# Designing a minibinder against imidazolonepropionase

The target was imidazolonepropionase, a bacterial enzyme of histidine breakdown. Its site combined exposed strands, neighbouring helices and an acidic loop. Every structure and binding effect here was computed, not observed in an experiment.

Target sequence: MPTFLGAHAVPRDMSADEYVDLMTSEMLPRVAQQKLAEFCDVFCEPGYFDIVQSRKILSGAKKLGLKLRIHADQLSNSGGAKLAAELEATTADHLEQTDEHGIAAMKSAGVQPVLLPGSVYALGSSGYPHAREMIAAGLAVAIATDFNPGSSPTPSMPMILALACTQMKMSPAEAITASTLNAAYSLSRGDKIGSLEADKLANFAIFDCEDYRELAYWFGIPQTHSVYVKGERVV

Starting binder, 75 residues: SKSELFSKPRILIFEWENEEGEYILVVAMKGEEFEIDLAFDSNGKEVDVESFSDEDLESIAEVLEQIIEIVEANQ

The two are predicted to dock like this:
Amino acid sequence: MPTFLGAHAVPRDMSADEYVDLMTSEMLPRVAQQKLAEFCDVFCEPGYFDIVQSRKILSGAKKLGLKLRIHADQLSNSGGAKLAAELEATTADHLEQTDEHGIAAMKSAGVQPVLLPGSVYALGSSGYPHAREMIAAGLAVAIATDFNPGSSPTPSMPMILALACTQMKMSPAEAITASTLNAAYSLSRGDKIGSLEADKLANFAIFDCEDYRELAYWFGIPQTHSVYVKGERVV
Amino acid sequence: SKSELFSKPRILIFEWENEEGEYILVVAMKGEEFEIDLAFDSNGKEVDVESFSDEDLESIAEVLEQIIEIVEANQ
Repeated sequence: MPTFLGAHAVPRDMSADEYVDLMTSEMLPRVAQQKLAEFCDVFCEPGYFDIVQSRKILSGAKKLGLKLRIHADQLSNSGGAKLAAELEATTADHLEQTDEHGIAAMKSAGVQPVLLPGSVYALGSSGYPHAREMIAAGLAVAIATDFNPGSSPTPSMPMILALACTQMKMSPAEAITASTLNAAYSLSRGDKIGSLEADKLANFAIFDCEDYRELAYWFGIPQTHSVYVKGERVV
Repeated sequence: SKSELFSKPRILIFEWENEEGEYILVVAMKGEEFEIDLAFDSNGKEVDVESFSDEDLESIAEVLEQIIEIVEANQ
């Protein structure tokens, strides 16, 4: 599913505000007109795109009919999760520094958290997102490998599961659900009409192992056979 | 083919529902035999798999058959 990722780094020869103007006035309208992307994503972090700049980009994308994702609160609690809620984004990604107020806002607005523990691991950081609080709040927590070119290299999914259990205190079952069905749901959520079709479509994942606990303990060994969303293979 | 999916042990994770609600099931598949290892309700809370009725188990088996057919159609 195509995502516009231009709002993850500012080109060397322009200011951030100049680039925001370019994106909102020229790039996003062209992307929407030519149907080159379904989603717009922004890296909302002080030093990259601040809250004001991020709101401008995402509001512009939303007016053009794009769905929204936001990389938020990775390095600071800067209000990115609340912005995601304000704009009714489909997902908010990272959330390492998100507090209980951001979690509550996401829950109220239906924003799905997508946690990226491989990114924390790759940075050598100990600041993992608060998955227990998100689950307790009733959020459908997803965990994923990070395919964003502006982020650190992404470990394999079995390693992501191990990090979820050891660093984010998720049970093996919670980590498996978060990395499979919840992650697939985050990719297929487009609007409320799509949810009306779900009862005739099968979402499932198949793994090459005898015991589900092996998925959490097998560091670095890929075990995914296939993943299906709405009856179609996506992995 | 149908035999490829049965060629080694597999874990299947899928959505299922009955009249009480929606669930996520974690099922071990060894050959043509299936065992429900875990079940979670729509809030993510673990459910006692032994609490499922015979009608529930038959419904789950039907979903598994549909999953197998989908996988085989995509081979």

The binder's first strand paired with the backbone of target A205 and F207, while its helix lay against target F204 and Y228. Each mutant was compared with the baseline, meaning the best design up to that point.

## P9H/I11F/N74W

P9H/I11F/N74W underperformed in silico and gave no reliable complex. In the baseline, binder P9 touched target E210, N74 met Y228, and I11 paired with F207 while resting against residues C209 to Y212. Larger rings may have crowded these spots, but no single change could be blamed.

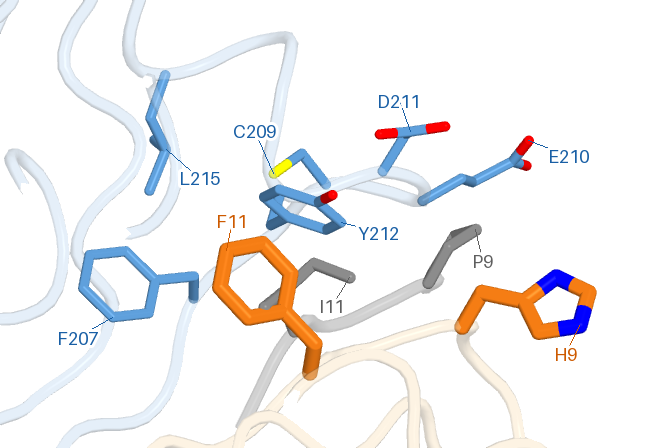
Binder I11F and P9H near target F207, E210 and Y212, with old side chains gray, new ones orange and target residues blue. Throughout, dashed lines are the polar contacts of just the one model drawn; the text follows the consensus of the predictions, so the two can differ.

## L12M/Q66N/V71A

With L12M/Q66N/V71A, predicted binding was essentially unchanged. Binder M12 kept leucine's hydrophobic contact with target I206, and position 66 stayed clear of the target. The smaller A71 lost target F204 but still touched Y228, adding a hydrogen bond through its backbone. The baseline stayed.

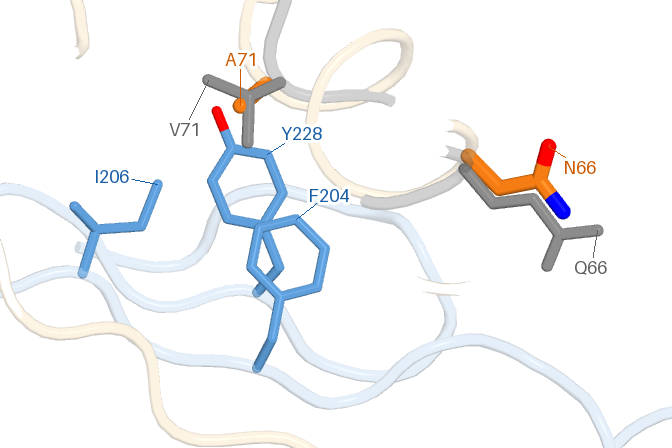
Binder V71A and Q66N, with target F204, I206 and Y228.

## E4T/L5F/F40Y

E4T/L5F/F40Y left predicted affinity about level, so it was not kept. Binder T4 gave up a faint contact with target H225, whereas F5 reached H225 as well as I206. Y40 sat against target A173 as phenylalanine had, suggesting room for a hydroxyl. Binder R10 lost its hydrogen bond to H225.

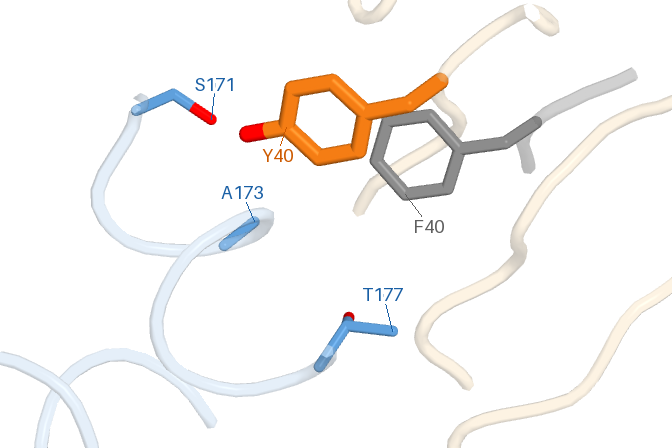
Binder F40Y, with target S171, A173 and T177.

## L5Q/P9K/L38F

L5Q/P9K/L38F performed much like the baseline in silico and did not replace it. Polar Q5 on the binder let go of target I206, suggesting that this loop contact was dispensable. K9 touched target E210 without forming a salt bridge, and F38 preserved leucine's contact with Y212.

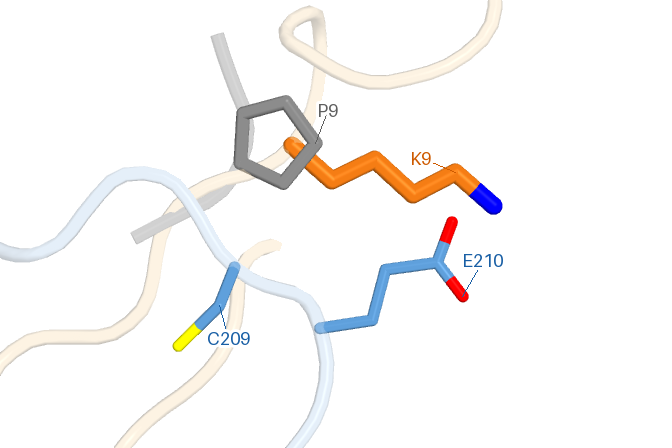
Binder P9K, with target C209 and E210.

## L5V/P9M/F14M

Predicted binding was again little changed with L5V/P9M/F14M, and the baseline remained. Binder V5 touched target I206 and H225, and M9 stayed against E210. M14 only grazed target F204, where phenylalanine had rested. A new backbone hydrogen bond from binder I11 to target C209 may have compensated.

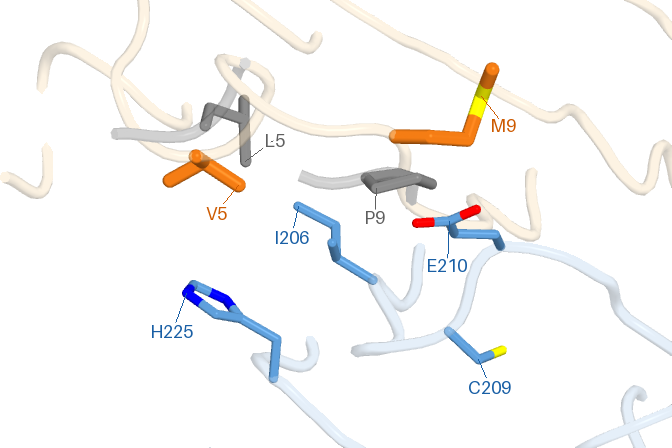
Binder P9M and L5V, with target I206, E210 and H225.

## E4W/L38M/V71P

E4W/L38M/V71P was predicted to weaken binding, and its placement was uncertain. Binder E4 had brushed target H225, L38 had met Y212, and V71 had touched F204 and Y228. Proline lacks the backbone NH needed within a helix, making V71P a plausible but unisolated cause.

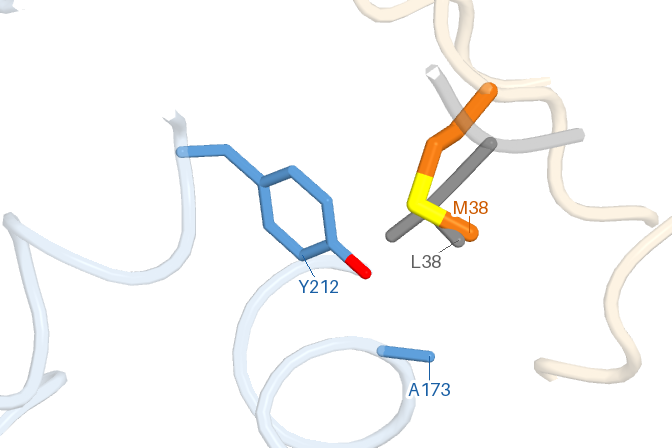
Binder L38M, with target A173 and Y212.

## P9R/I11H/L38I

For P9R/I11H/L38I, predicted affinity was lower, with no dependable model of the complex. Binder P9 had touched target E210, and L38 had touched Y212. Histidine put a polar ring where I11 had nestled between target C209 and Y212. Both mutants with a ring there underperformed in silico, hinting at a preference for an aliphatic side chain, though both also altered P9.

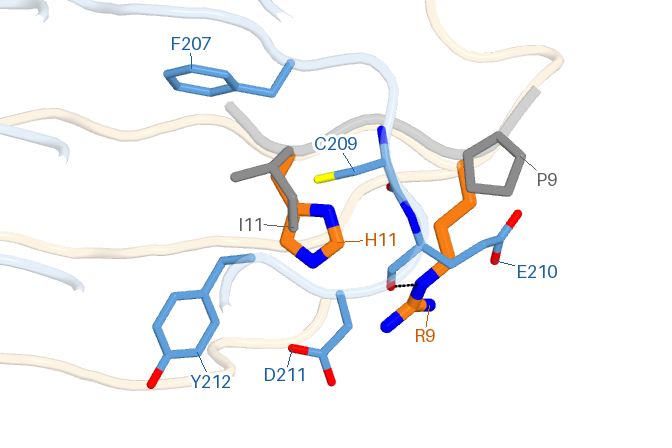
Binder I11H and P9R, with target F207, C209, E210 and Y212.

## I13L/E58Q/V71A

I13L/E58Q/V71A was predicted to strengthen binding and became the baseline. Binder L13 retained isoleucine's backbone pairing with target A205 and its contacts with I176 and F207. Q58 removed a charge away from the interface, and A71 only skimmed the target. Binder R10 and I11 gained contact with target F207, so the strand may have settled more snugly. V71A had appeared earlier without a gain, pointing toward the other changes or the combination.

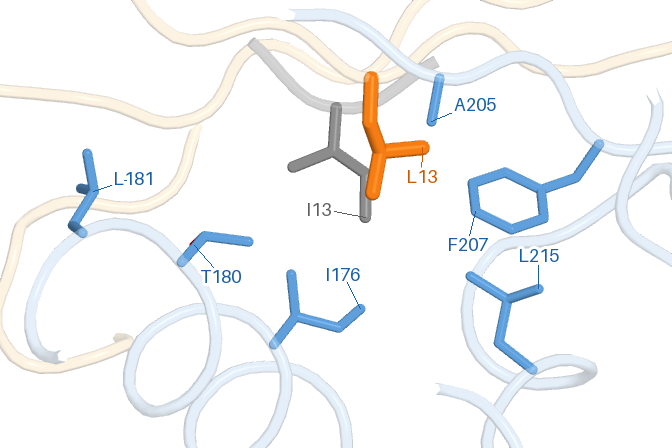
Binder I13L, with target I176, A205, F207 and L215.

## R10G/I70D/A71L

Predicted binding was sharply reduced by R10G/I70D/A71L, which could not be placed reliably. Glycine removed binder R10's salt bridge to target D208 and the long side chain that lay against I206, F207 and H225. D70 put a charge where isoleucine had met target F204 and Y228, and L71 added bulk beside it. Any of these could have been costly.

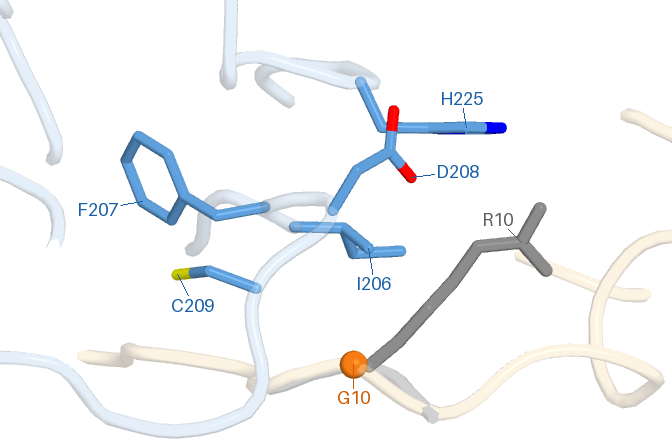
Binder R10G, with target I206, F207, D208 and H225.

## L12M/I24F/S42M

L12M/I24F/S42M far outperformed the baseline in silico and took its place. Binder S42 had offered only a backbone hydrogen bond to target N182. Methionine kept that bond and laid its flexible, nonpolar side chain against A140, L181, N182 and Y185.

Binder F24 touched target L181 less than isoleucine had, but its neighbours Y23 and L25 now reached it. M12 held target I206 and lost F204. Broader coverage around L181 probably explained the predicted gain, although S42M was never tested alone.

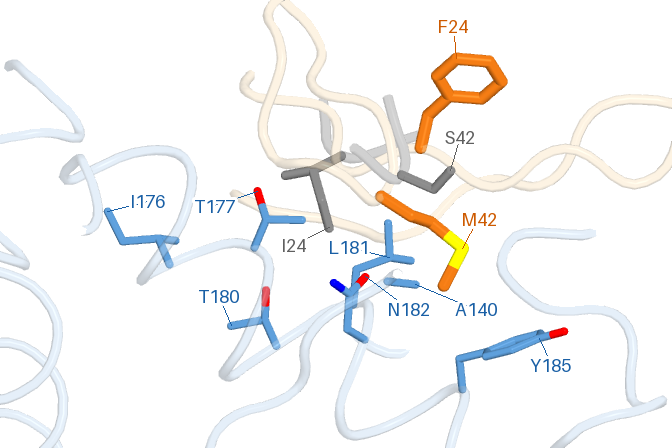
Binder S42M and I24F, with target A140, L181, N182 and Y185.

## E15N/L38V/I67N

Predicted affinity was higher with E15N/L38V/I67N, which was carried forward. Binder N15 kept target L181 but lost glutamate's contact with I193 and hydrogen bond to N203. V38 still met target Y212, and N67 kept F204 while releasing A202. Elsewhere, binder M12 and A71 settled against F204, and V27 against Y212. Shorter side chains may have allowed a closer fit, but the contacts gave no clear explanation.

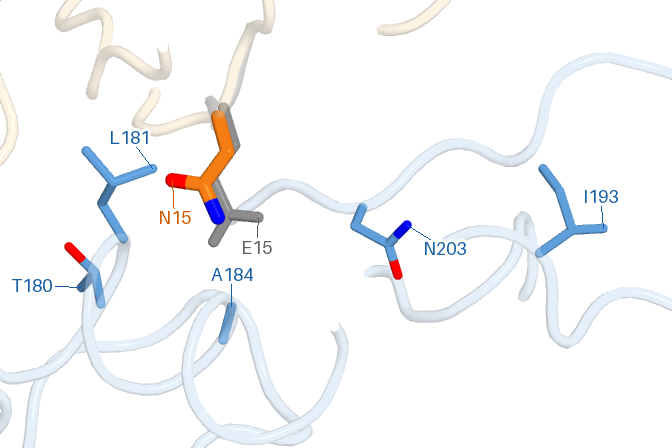
Binder E15N, with target L181, I193 and N203.

## S1G/P9K/E17Q

S1G/P9K/E17Q was predicted to impair binding severely and was dropped. Binder position 1 remained off the target, K9 still touched target E210, and Q17 newly grazed K200. The binder shifted, with N15 and Y23 losing target L181. These local changes did little to explain so large an effect, especially as P9K had been tolerated in an earlier mutant.

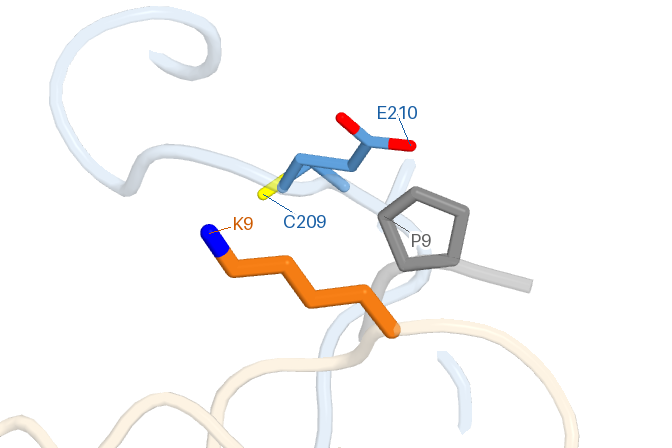
Binder P9K, with target C209 and E210.

## N43Q/Q66R/N67Y

N43Q/Q66R/N67Y underperformed by a wide margin in silico. Binder Q43 loosened the contact with target G138, and R66 brushed D199 instead of K200. Y67 kept target F204, adding A202 and a hydrogen bond to the D199 backbone. However, binder E17 now lay near the like-charged D199, and Y23 lost target L181 and Y185. Those costs may have outweighed the new contacts, and the baseline stayed.

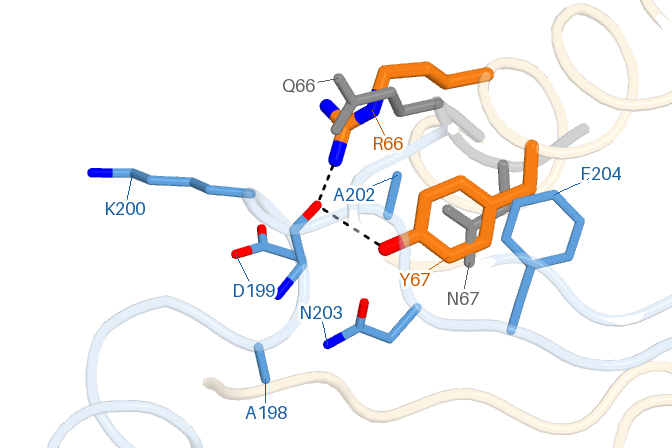
Binder N67Y and Q66R, with target D199, K200, A202 and F204.

## K8A/P9D/F14W

With K8A/P9D/F14W, predicted affinity was much lower, and the changes were discarded. Binder A8 could not form lysine's salt bridge to target D208. D9 brought a negative charge to that acidic loop and lost proline's contact with E210. The larger W14 met target A202 instead of F204. Poorer charge matching was a plausible cause, alongside the displaced ring.

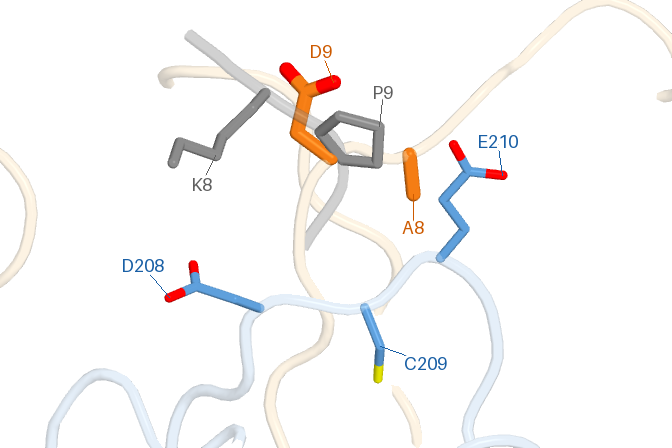
Binder P9D and K8A, with target D208, C209 and E210.

## L13Y/L25R/N67G

L13Y/L25R/N67G was predicted to weaken binding greatly and yielded no trustworthy complex. Binder L13 had fitted against target F207 and L215, where tyrosine may have been too large. R25 introduced a charge where leucine had covered target I176, T177 and L181. G67 removed the side chain touching target F204 and may have destabilized the binder's helix. None was kept.

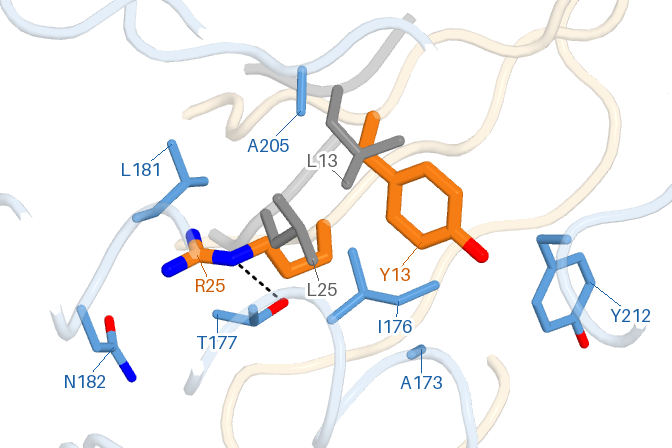
Binder L13Y and L25R, with target I176, L181, A205 and Y212.

## The final design

The best design combined I13L/E58Q/V71A, L12M/I24F/S42M and E15N/L38V/I67N. It far outperformed the starting binder in silico, and its interface was predicted with confidence.

Final sequence: SKSELFSKPRIMLFNWENEEGEYFLVVAMKGEEFEIDVAFDMNGKEVDVESFSDEDLQSIAEVLEQNIEIAEANQ

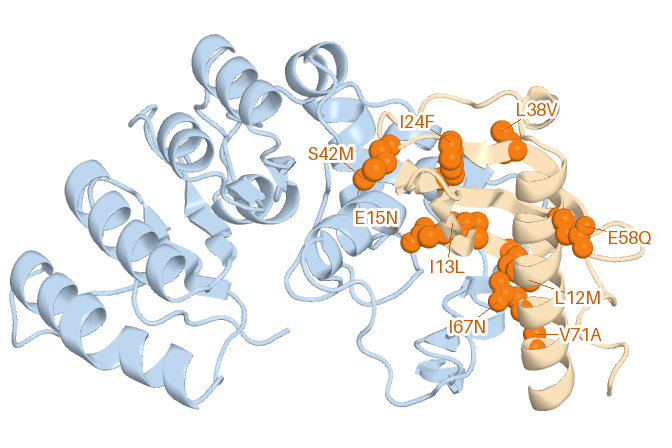
The final complex, with the target pale blue, the binder pale orange and side chains that differ from the start as orange spheres.

## What this target wants

The predictions favored a binder strand paired with target A205 and F207, carrying aliphatic side chains at binder positions 11 and 13. They also favored positive K8 and R10 facing target D208, and nonpolar coverage of target L181 and Y185 by binder Y23, L25 and M42. Binder V27, V38 and F40 surrounded target Y212, while I70 and a compact residue at 71 suited F204 and Y228.

Because changes always came in groups, the cautions are inferences. The predictions argued against rings at binder positions 11 and 13, charges at the hydrophobic positions 25 and 70, proline within the helix, and losing positive charge or adding negative charge opposite the target's acidic loop.